The site on this DUF2218 domain-containing protein from Actinomycetes poses a problem of mixed chemistry. Its helices and loops place leucine, valine and alanine beside polar and charged side chains, so a binder has to cover nonpolar surface while leaving polar groups with partners or access to water. The binder here is a 115-residue nanobody (VHH).

Target sequence: MTTHKTTLRSHADVSTPRGERWRKQLASHLGRRCEVVHDDDTITLLLAGGACAMTYDDTALHLAATGPDEGALSQVRHVIAVHLERFAADEGLHVVWDRA

Starting design: QVQLQESGGGLVQPGGSLRLSCAASGSIASLDSMGWYRQPPGKQREWVATIFRSGRLIYADSVKGRFAISRDNAKNTVYLQMNDLKPEDTAVYYCNALKDLKFSWGQGTQVTVSS

Every structure and every verdict on binding comes from computation rather than measurement. Numbering is sequential along each chain and follows no antibody scheme. Each candidate is made by swapping binder residues in the best design so far.

## Candidate 1: Lys102 to Arg

Lys102, in the binder's CDR3 loop, only grazes target Arg33. The swap to Arg is a predicted regression from the starting design. Arg102 makes no lasting contact, and so small a change in contacts does not explain the loss.

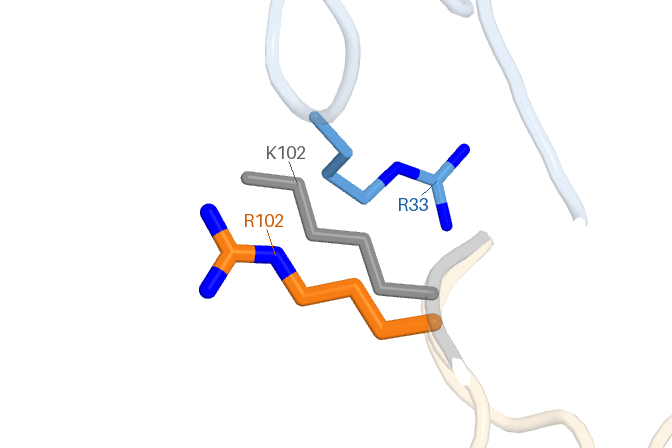
Lys102 to Arg beside target Arg33, with the old side chain gray, the new one orange and the target's residues blue. The close-ups each come from a single predicted structure, whose polar contacts are dashed; only those that persist from model to model count as bonds in the text.

## Candidate 2: Ser33 to His

Ser33, in CDR1, hydrogen-bonds to target Gln75. It would seem that His leaves predicted affinity far lower. The binder can no longer be placed reliably, perhaps because an imidazole ring cannot reproduce the bond made by a small hydroxyl.

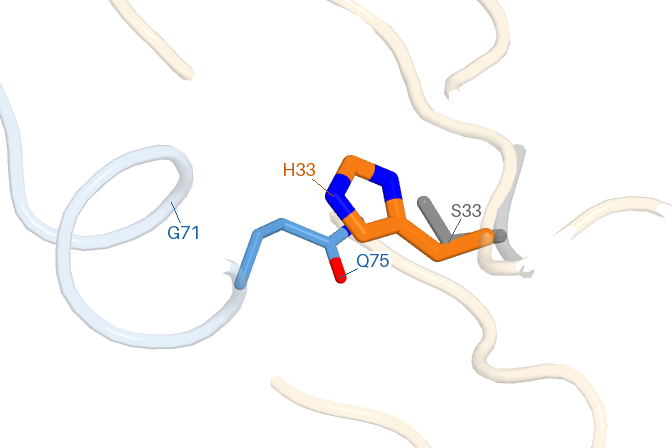
Ser33 to His, laid onto the earlier pose, with target Gly71 and Gln75.

## Candidate 3: Leu98 to Phe

Leu98, in CDR3, rests against target Ala48 and Gln75. With Phe introduced, computed affinity holds about steady, and the starting design stays. The binder takes a different pose, with Phe98 on target Leu46 and Ala51, apparently trading one patch for another of similar worth.

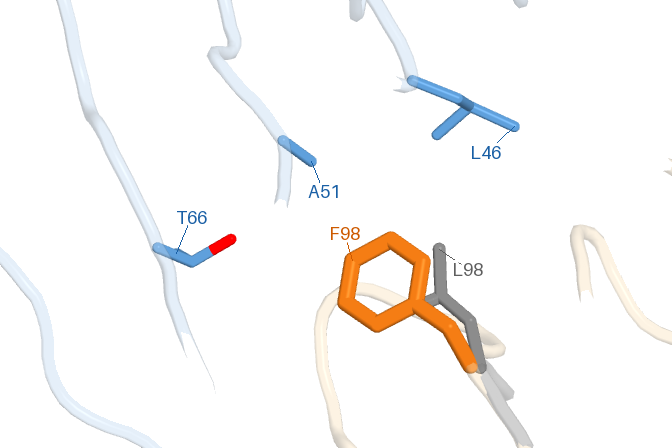
Leu98 to Phe, the old binder laid onto the new pose, with target Leu46, Ala51 and Thr66.

## Candidate 4: Tyr59 to Arg and Leu98 to Trp

Tyr59, in CDR2, has no stable contact, while Leu98 meets target Ala48 and Gln75. Together, the swaps are predicted to be highly detrimental to binding. No dependable pose emerges. The indole may be too bulky, but its effect cannot be separated from that of the added charge.

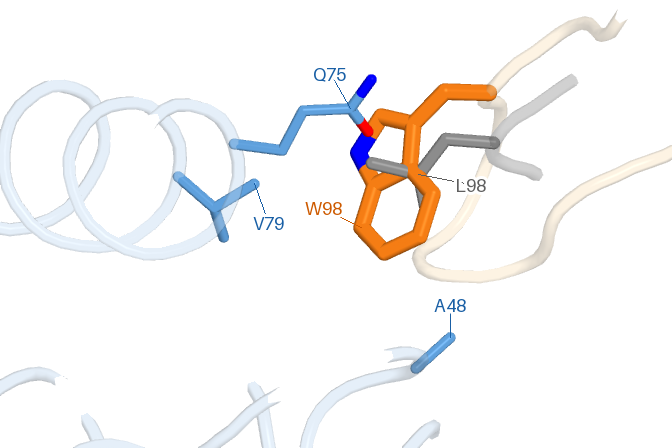
Leu98 to Trp, with target Ala48, Gln75 and Val79.

## Candidate 5: Leu98 to Tyr

Tyr now replaces the leucine that lies against target Ala48 and Gln75. Modelling suggests that this greatly hinders recognition of the target. The binder's placement becomes uncertain. Since Phe is tolerated, the likely culprit is the extra hydroxyl, which takes up room and is costly to bury without a partner.

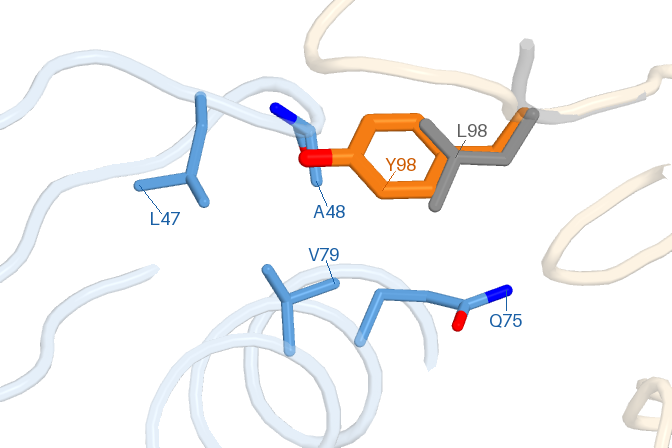
Leu98 to Tyr, laid onto the earlier pose, with target Leu47, Ala48, Gln75 and Val79.

## Candidate 6: Leu101 to Phe

Leu101, in CDR3, nestles among target Leu30, Arg33, Cys34, Leu47 and Val79, and its backbone hydrogen-bonds to that of target Ala48. The expected effect of Phe is weaker binding. No well-defined complex results, which suggests that this largely nonpolar hollow fits a branched side chain better than a broad, rigid ring.

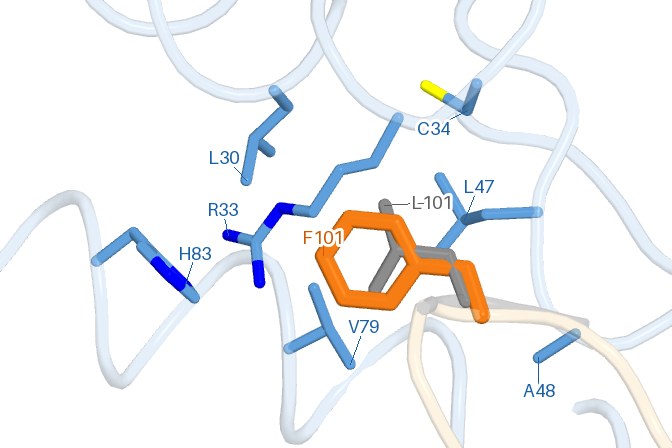
Leu101 to Phe, with target Leu30, Arg33, Cys34, Leu47, Ala48, Val79 and His83.

## Candidate 7: Leu101 to Glu

Glu takes the place of Leu101 in the same hollow. The prediction is a large regression from the best design so far. The pose is again unresolved. Even with target Arg33 nearby, stripping water from a carboxylate to set it among leucines and valine probably costs too much.

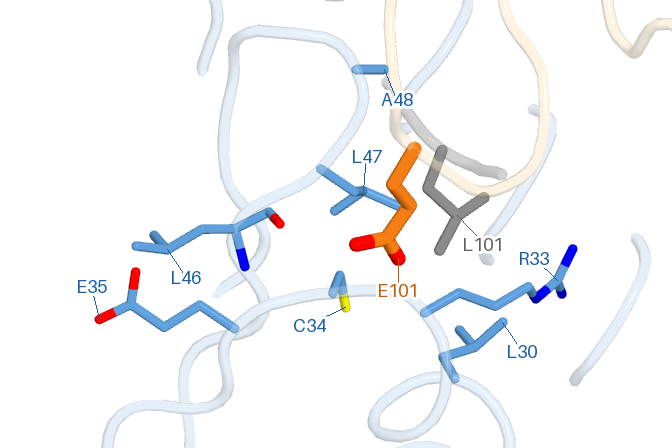
Leu101 to Glu, laid onto the earlier pose, with target Leu30, Arg33, Cys34, Glu35, Leu46, Leu47 and Ala48.

## Candidate 8: Arg53 to Ser and Leu98 to Phe

Arg53, in CDR2, has no persistent contact, and Leu98 touches target Ala48 and Gln75. The pair appears to leave modelled affinity higher, and both swaps are carried forward.

Phe98 keeps leucine's partners and also reaches target Val79, a nonpolar surface suited to its ring. Binder Leu101 gives up its contact with target Leu47 and its backbone bond to Ala48. Phe alone brings no gain in candidate 3, so the swap at 53 seems to matter, although Ser53 makes no regular contact either. It may help the ring settle in this pose, but the contacts do not show how.

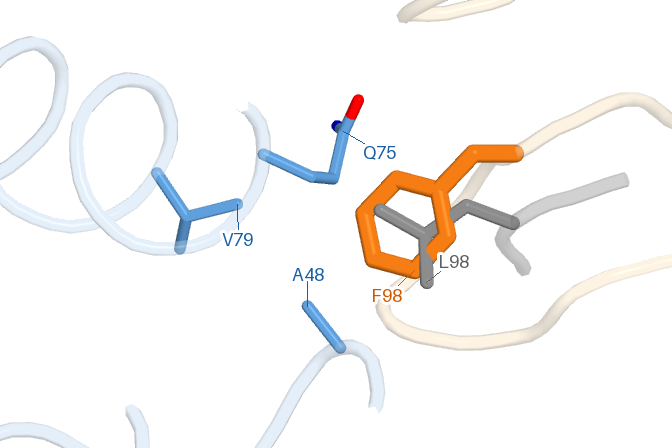
Leu98 to Phe, with target Ala48, Gln75 and Val79.

## Candidate 9: Ser33 to His

In the updated design, Ser33 still hydrogen-bonds to target Gln75. With His introduced, predicted affinity falls sharply. As before, no trustworthy pose is found, so the swaps at 53 and 98 apparently make no room for this ring.

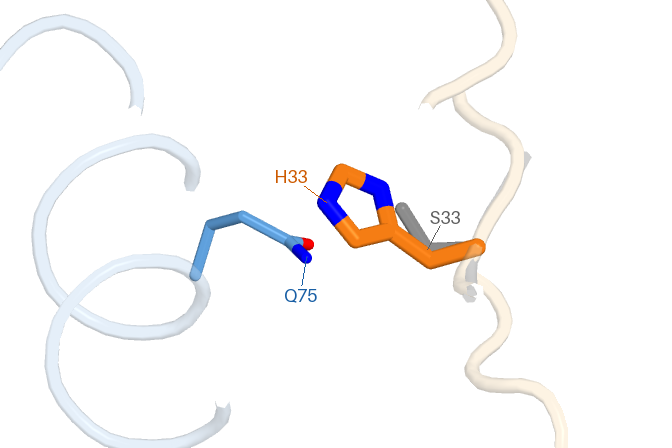
Ser33 to His, laid onto the earlier pose, with target Gln75.

## Candidate 10: Lys102 to Arg

Lys102 now has no consistent contact with the target. Applied to this binder, Arg is predicted to be roughly neutral for binding, and it is not kept. It too finds no partner. The contrast with candidate 1 shows that a swap's effect can depend on the rest of the design.

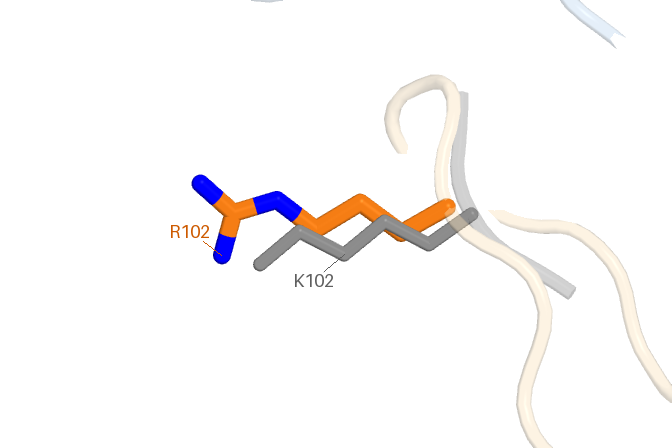
Lys102 to Arg, with no target residue close enough to be drawn.

## Candidate 11: Ile58 to Thr

Ile58, in CDR2, brushes target Glu70, Gly71 and Ser74. The model suggests that Thr hinders recognition. Only a light touch on target Ser74 remains, so the larger, nonpolar isoleucine may provide useful cover at the interface's edge.

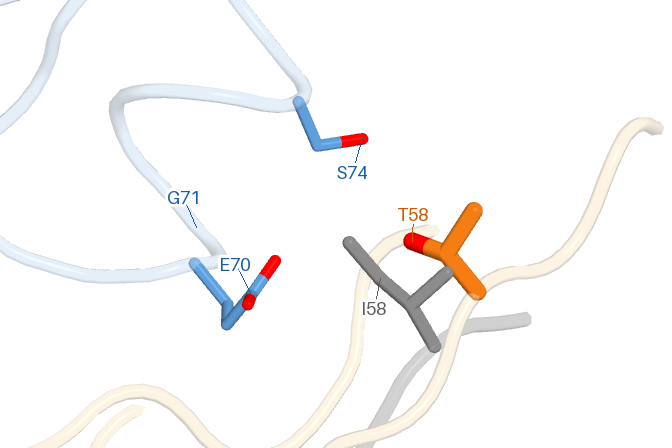
Ile58 to Thr, with target Glu70, Gly71 and Ser74.

## Candidate 12: Phe98 to Lys

Phe98 lies against target Ala48, Gln75 and Val79. The expected effect of Lys is much weaker binding. The binder has no clear placement, plausibly because a flexible, charged chain is a poor substitute for a ring on a mostly nonpolar patch.

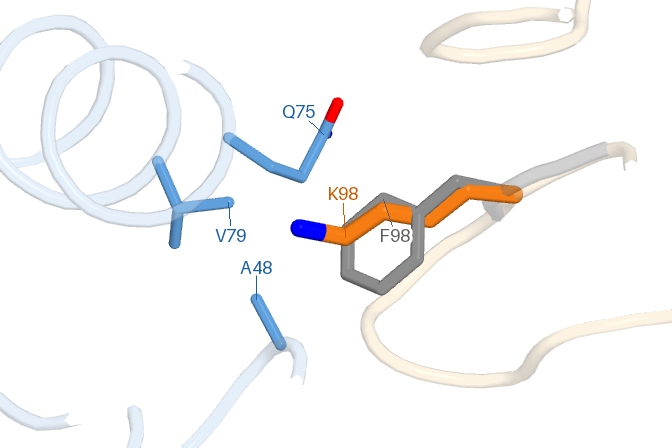
Phe98 to Lys, laid onto the earlier pose, with target Ala48, Gln75 and Val79.

## Candidate 13: Ser33 to Asp and Leu101 to His

Ser33 bonds to target Gln75, and Leu101 sits among target Leu30, Arg33, Cys34 and Val79. The double swap is a computed regression from the best design so far. The pose changes, with binder Asp33 forming a salt bridge to target Arg18 and His101 a hydrogen bond to target Arg21. These links seem not to repay the lost contacts, though neither swap can be singled out.

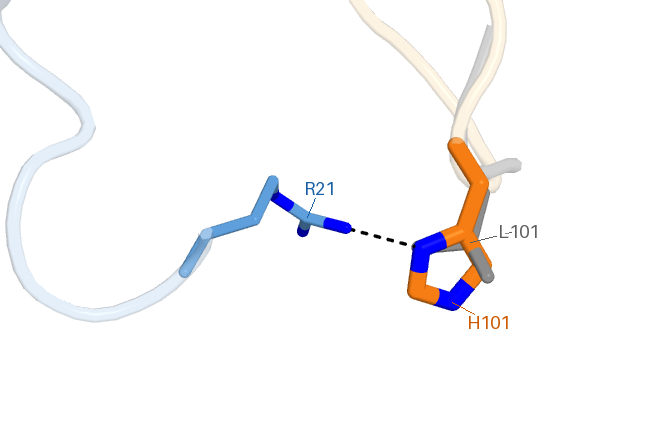
Leu101 to His, the old binder laid onto the new pose, with target Arg21.

## Candidate 14: Ser33 to Pro

Pro replaces the serine that hydrogen-bonds to target Gln75. It would seem that this leaves predicted affinity lower. Pro33 touches Gln75 but has no hydroxyl to bond with it. Binder Asp32 gains a hydrogen bond and close contact with target His78, while Phe98 loses target Gln75 and Leu101 loses target Val79. The losses probably outweigh the gain.

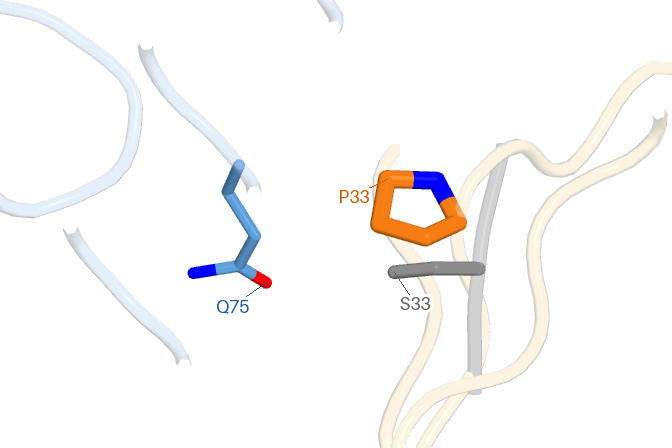
Ser33 to Pro, with target Gln75.

## Candidate 15: Ser54 to Asn

Ser54, in CDR2, makes no sustained contact with the target. With Asn introduced, computed affinity rises, and this becomes the best design so far. Asn54 has no steady partner either, so the contacts leave the gain unexplained.

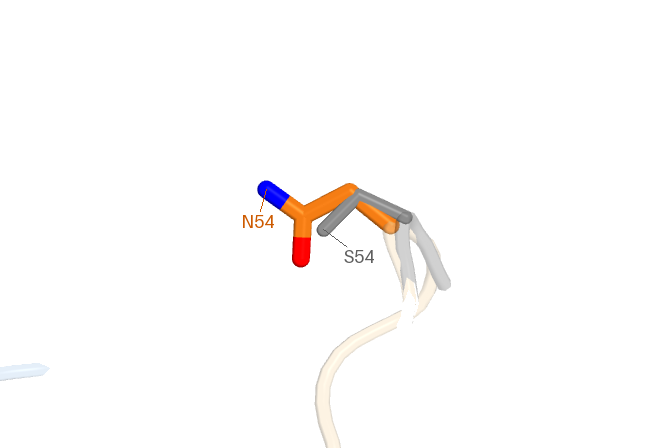
Ser54 to Asn, with no target residue close enough to be drawn.

## Candidate 16: Asp100 to Gly and Phe103 to Thr

In CDR3, Asp100 skims target Arg33 and Phe103 rests on target Ala48. The two swaps are predicted to be detrimental to binding. Gly100 still grazes Arg33, but Thr103 has no stable contact. Lost nonpolar cover, lost charge or a floppier loop could each contribute.

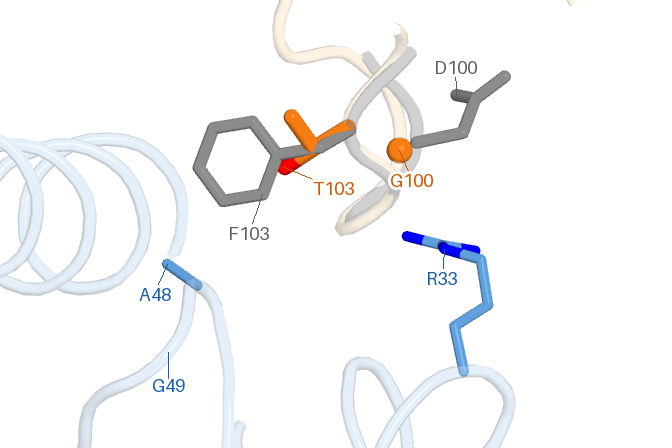
Phe103 to Thr and Asp100 to Gly, with target Arg33, Ala48 and Gly49.

## Candidate 17: Ser33 to His

With Asn54 in place, Ser33 retains its bond to target Gln75. Modelling suggests that His severely hinders recognition. The complex is once more poorly defined, and the same result in three backgrounds points to a local misfit.

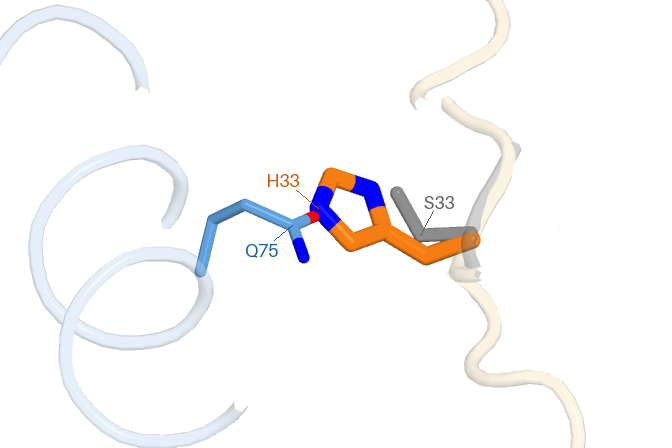
Ser33 to His, laid onto the earlier pose, with target Gln75.

## Candidate 18: Arg56 to Leu

Arg56, in CDR2, makes a glancing contact with target Ser74. The expected effect of Leu is stronger binding, and the swap is kept. Leu56 has no lasting contact, but binder Tyr37 regains its close fit against target Asp69. Removing a positive charge near target Arg77 may ease repulsion, though the contacts do not establish this.

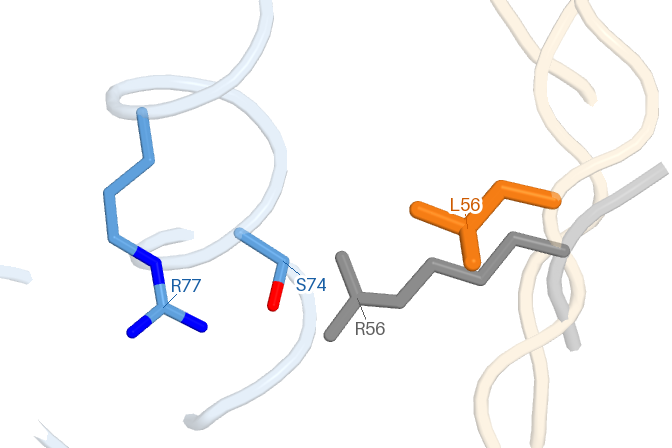
Arg56 to Leu, with target Ser74 and Arg77.

## The resulting design

Candidate 18 is the best overall and is predicted to bind far better than the start. It carries Arg53 to Ser, Ser54 to Asn, Arg56 to Leu and Leu98 to Phe.

Final design: QVQLQESGGGLVQPGGSLRLSCAASGSIASLDSMGWYRQPPGKQREWVATIFSNGLLIYADSVKGRFAISRDNAKNTVYLQMNDLKPEDTAVYYCNAFKDLKFSWGQGTQVTVSS

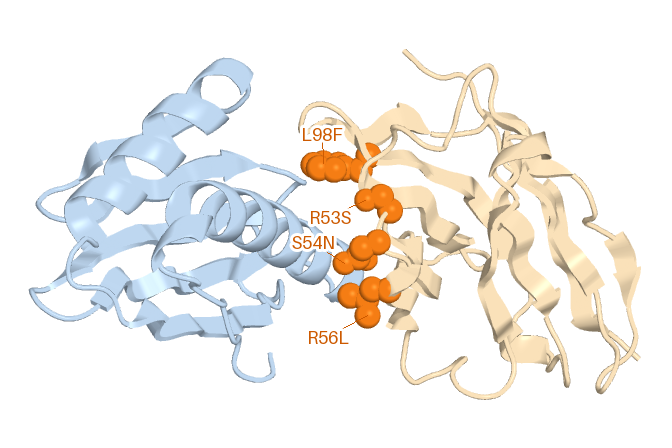
The whole final complex, with the target pale blue, the binder pale orange and the side chains that differ from the start as orange spheres.

## What this target wants

The predictions favor nonpolar CDR3 side chains of the proper shape: Leu101 among target Leu30, Arg33, Cys34 and Val79, Phe98 over target Ala48, Gln75 and Val79, and Phe103 on Ala48 and Gln75. Beside them, they favor a small hydrogen-bonding serine at binder position 33, facing target Gln75. The final model also pairs the acidic Asp100 with target Arg33 in a salt bridge.

Three binder aromatics complete the interface, though none is tested by a swap. Framework Tyr37 hydrogen-bonds to target Asp69, framework Trp47 covers target Asp69, Glu70 and Gly71, and Phe52 in CDR2 meets target Ser74, Gln75 and His78.

The predictions disfavor His or Pro at binder position 33, Tyr or Lys at 98, Phe or Glu at 101, and Thr at 58. Trp98, Asp33, His101, Gly100 and Thr103 are suspect too, but appear only in paired swaps. Every predicted gain involves a CDR2 position with little direct contact, twice with the removal of an arginine, so the favored approach is to preserve the chemistry of the central contacts and vary that periphery.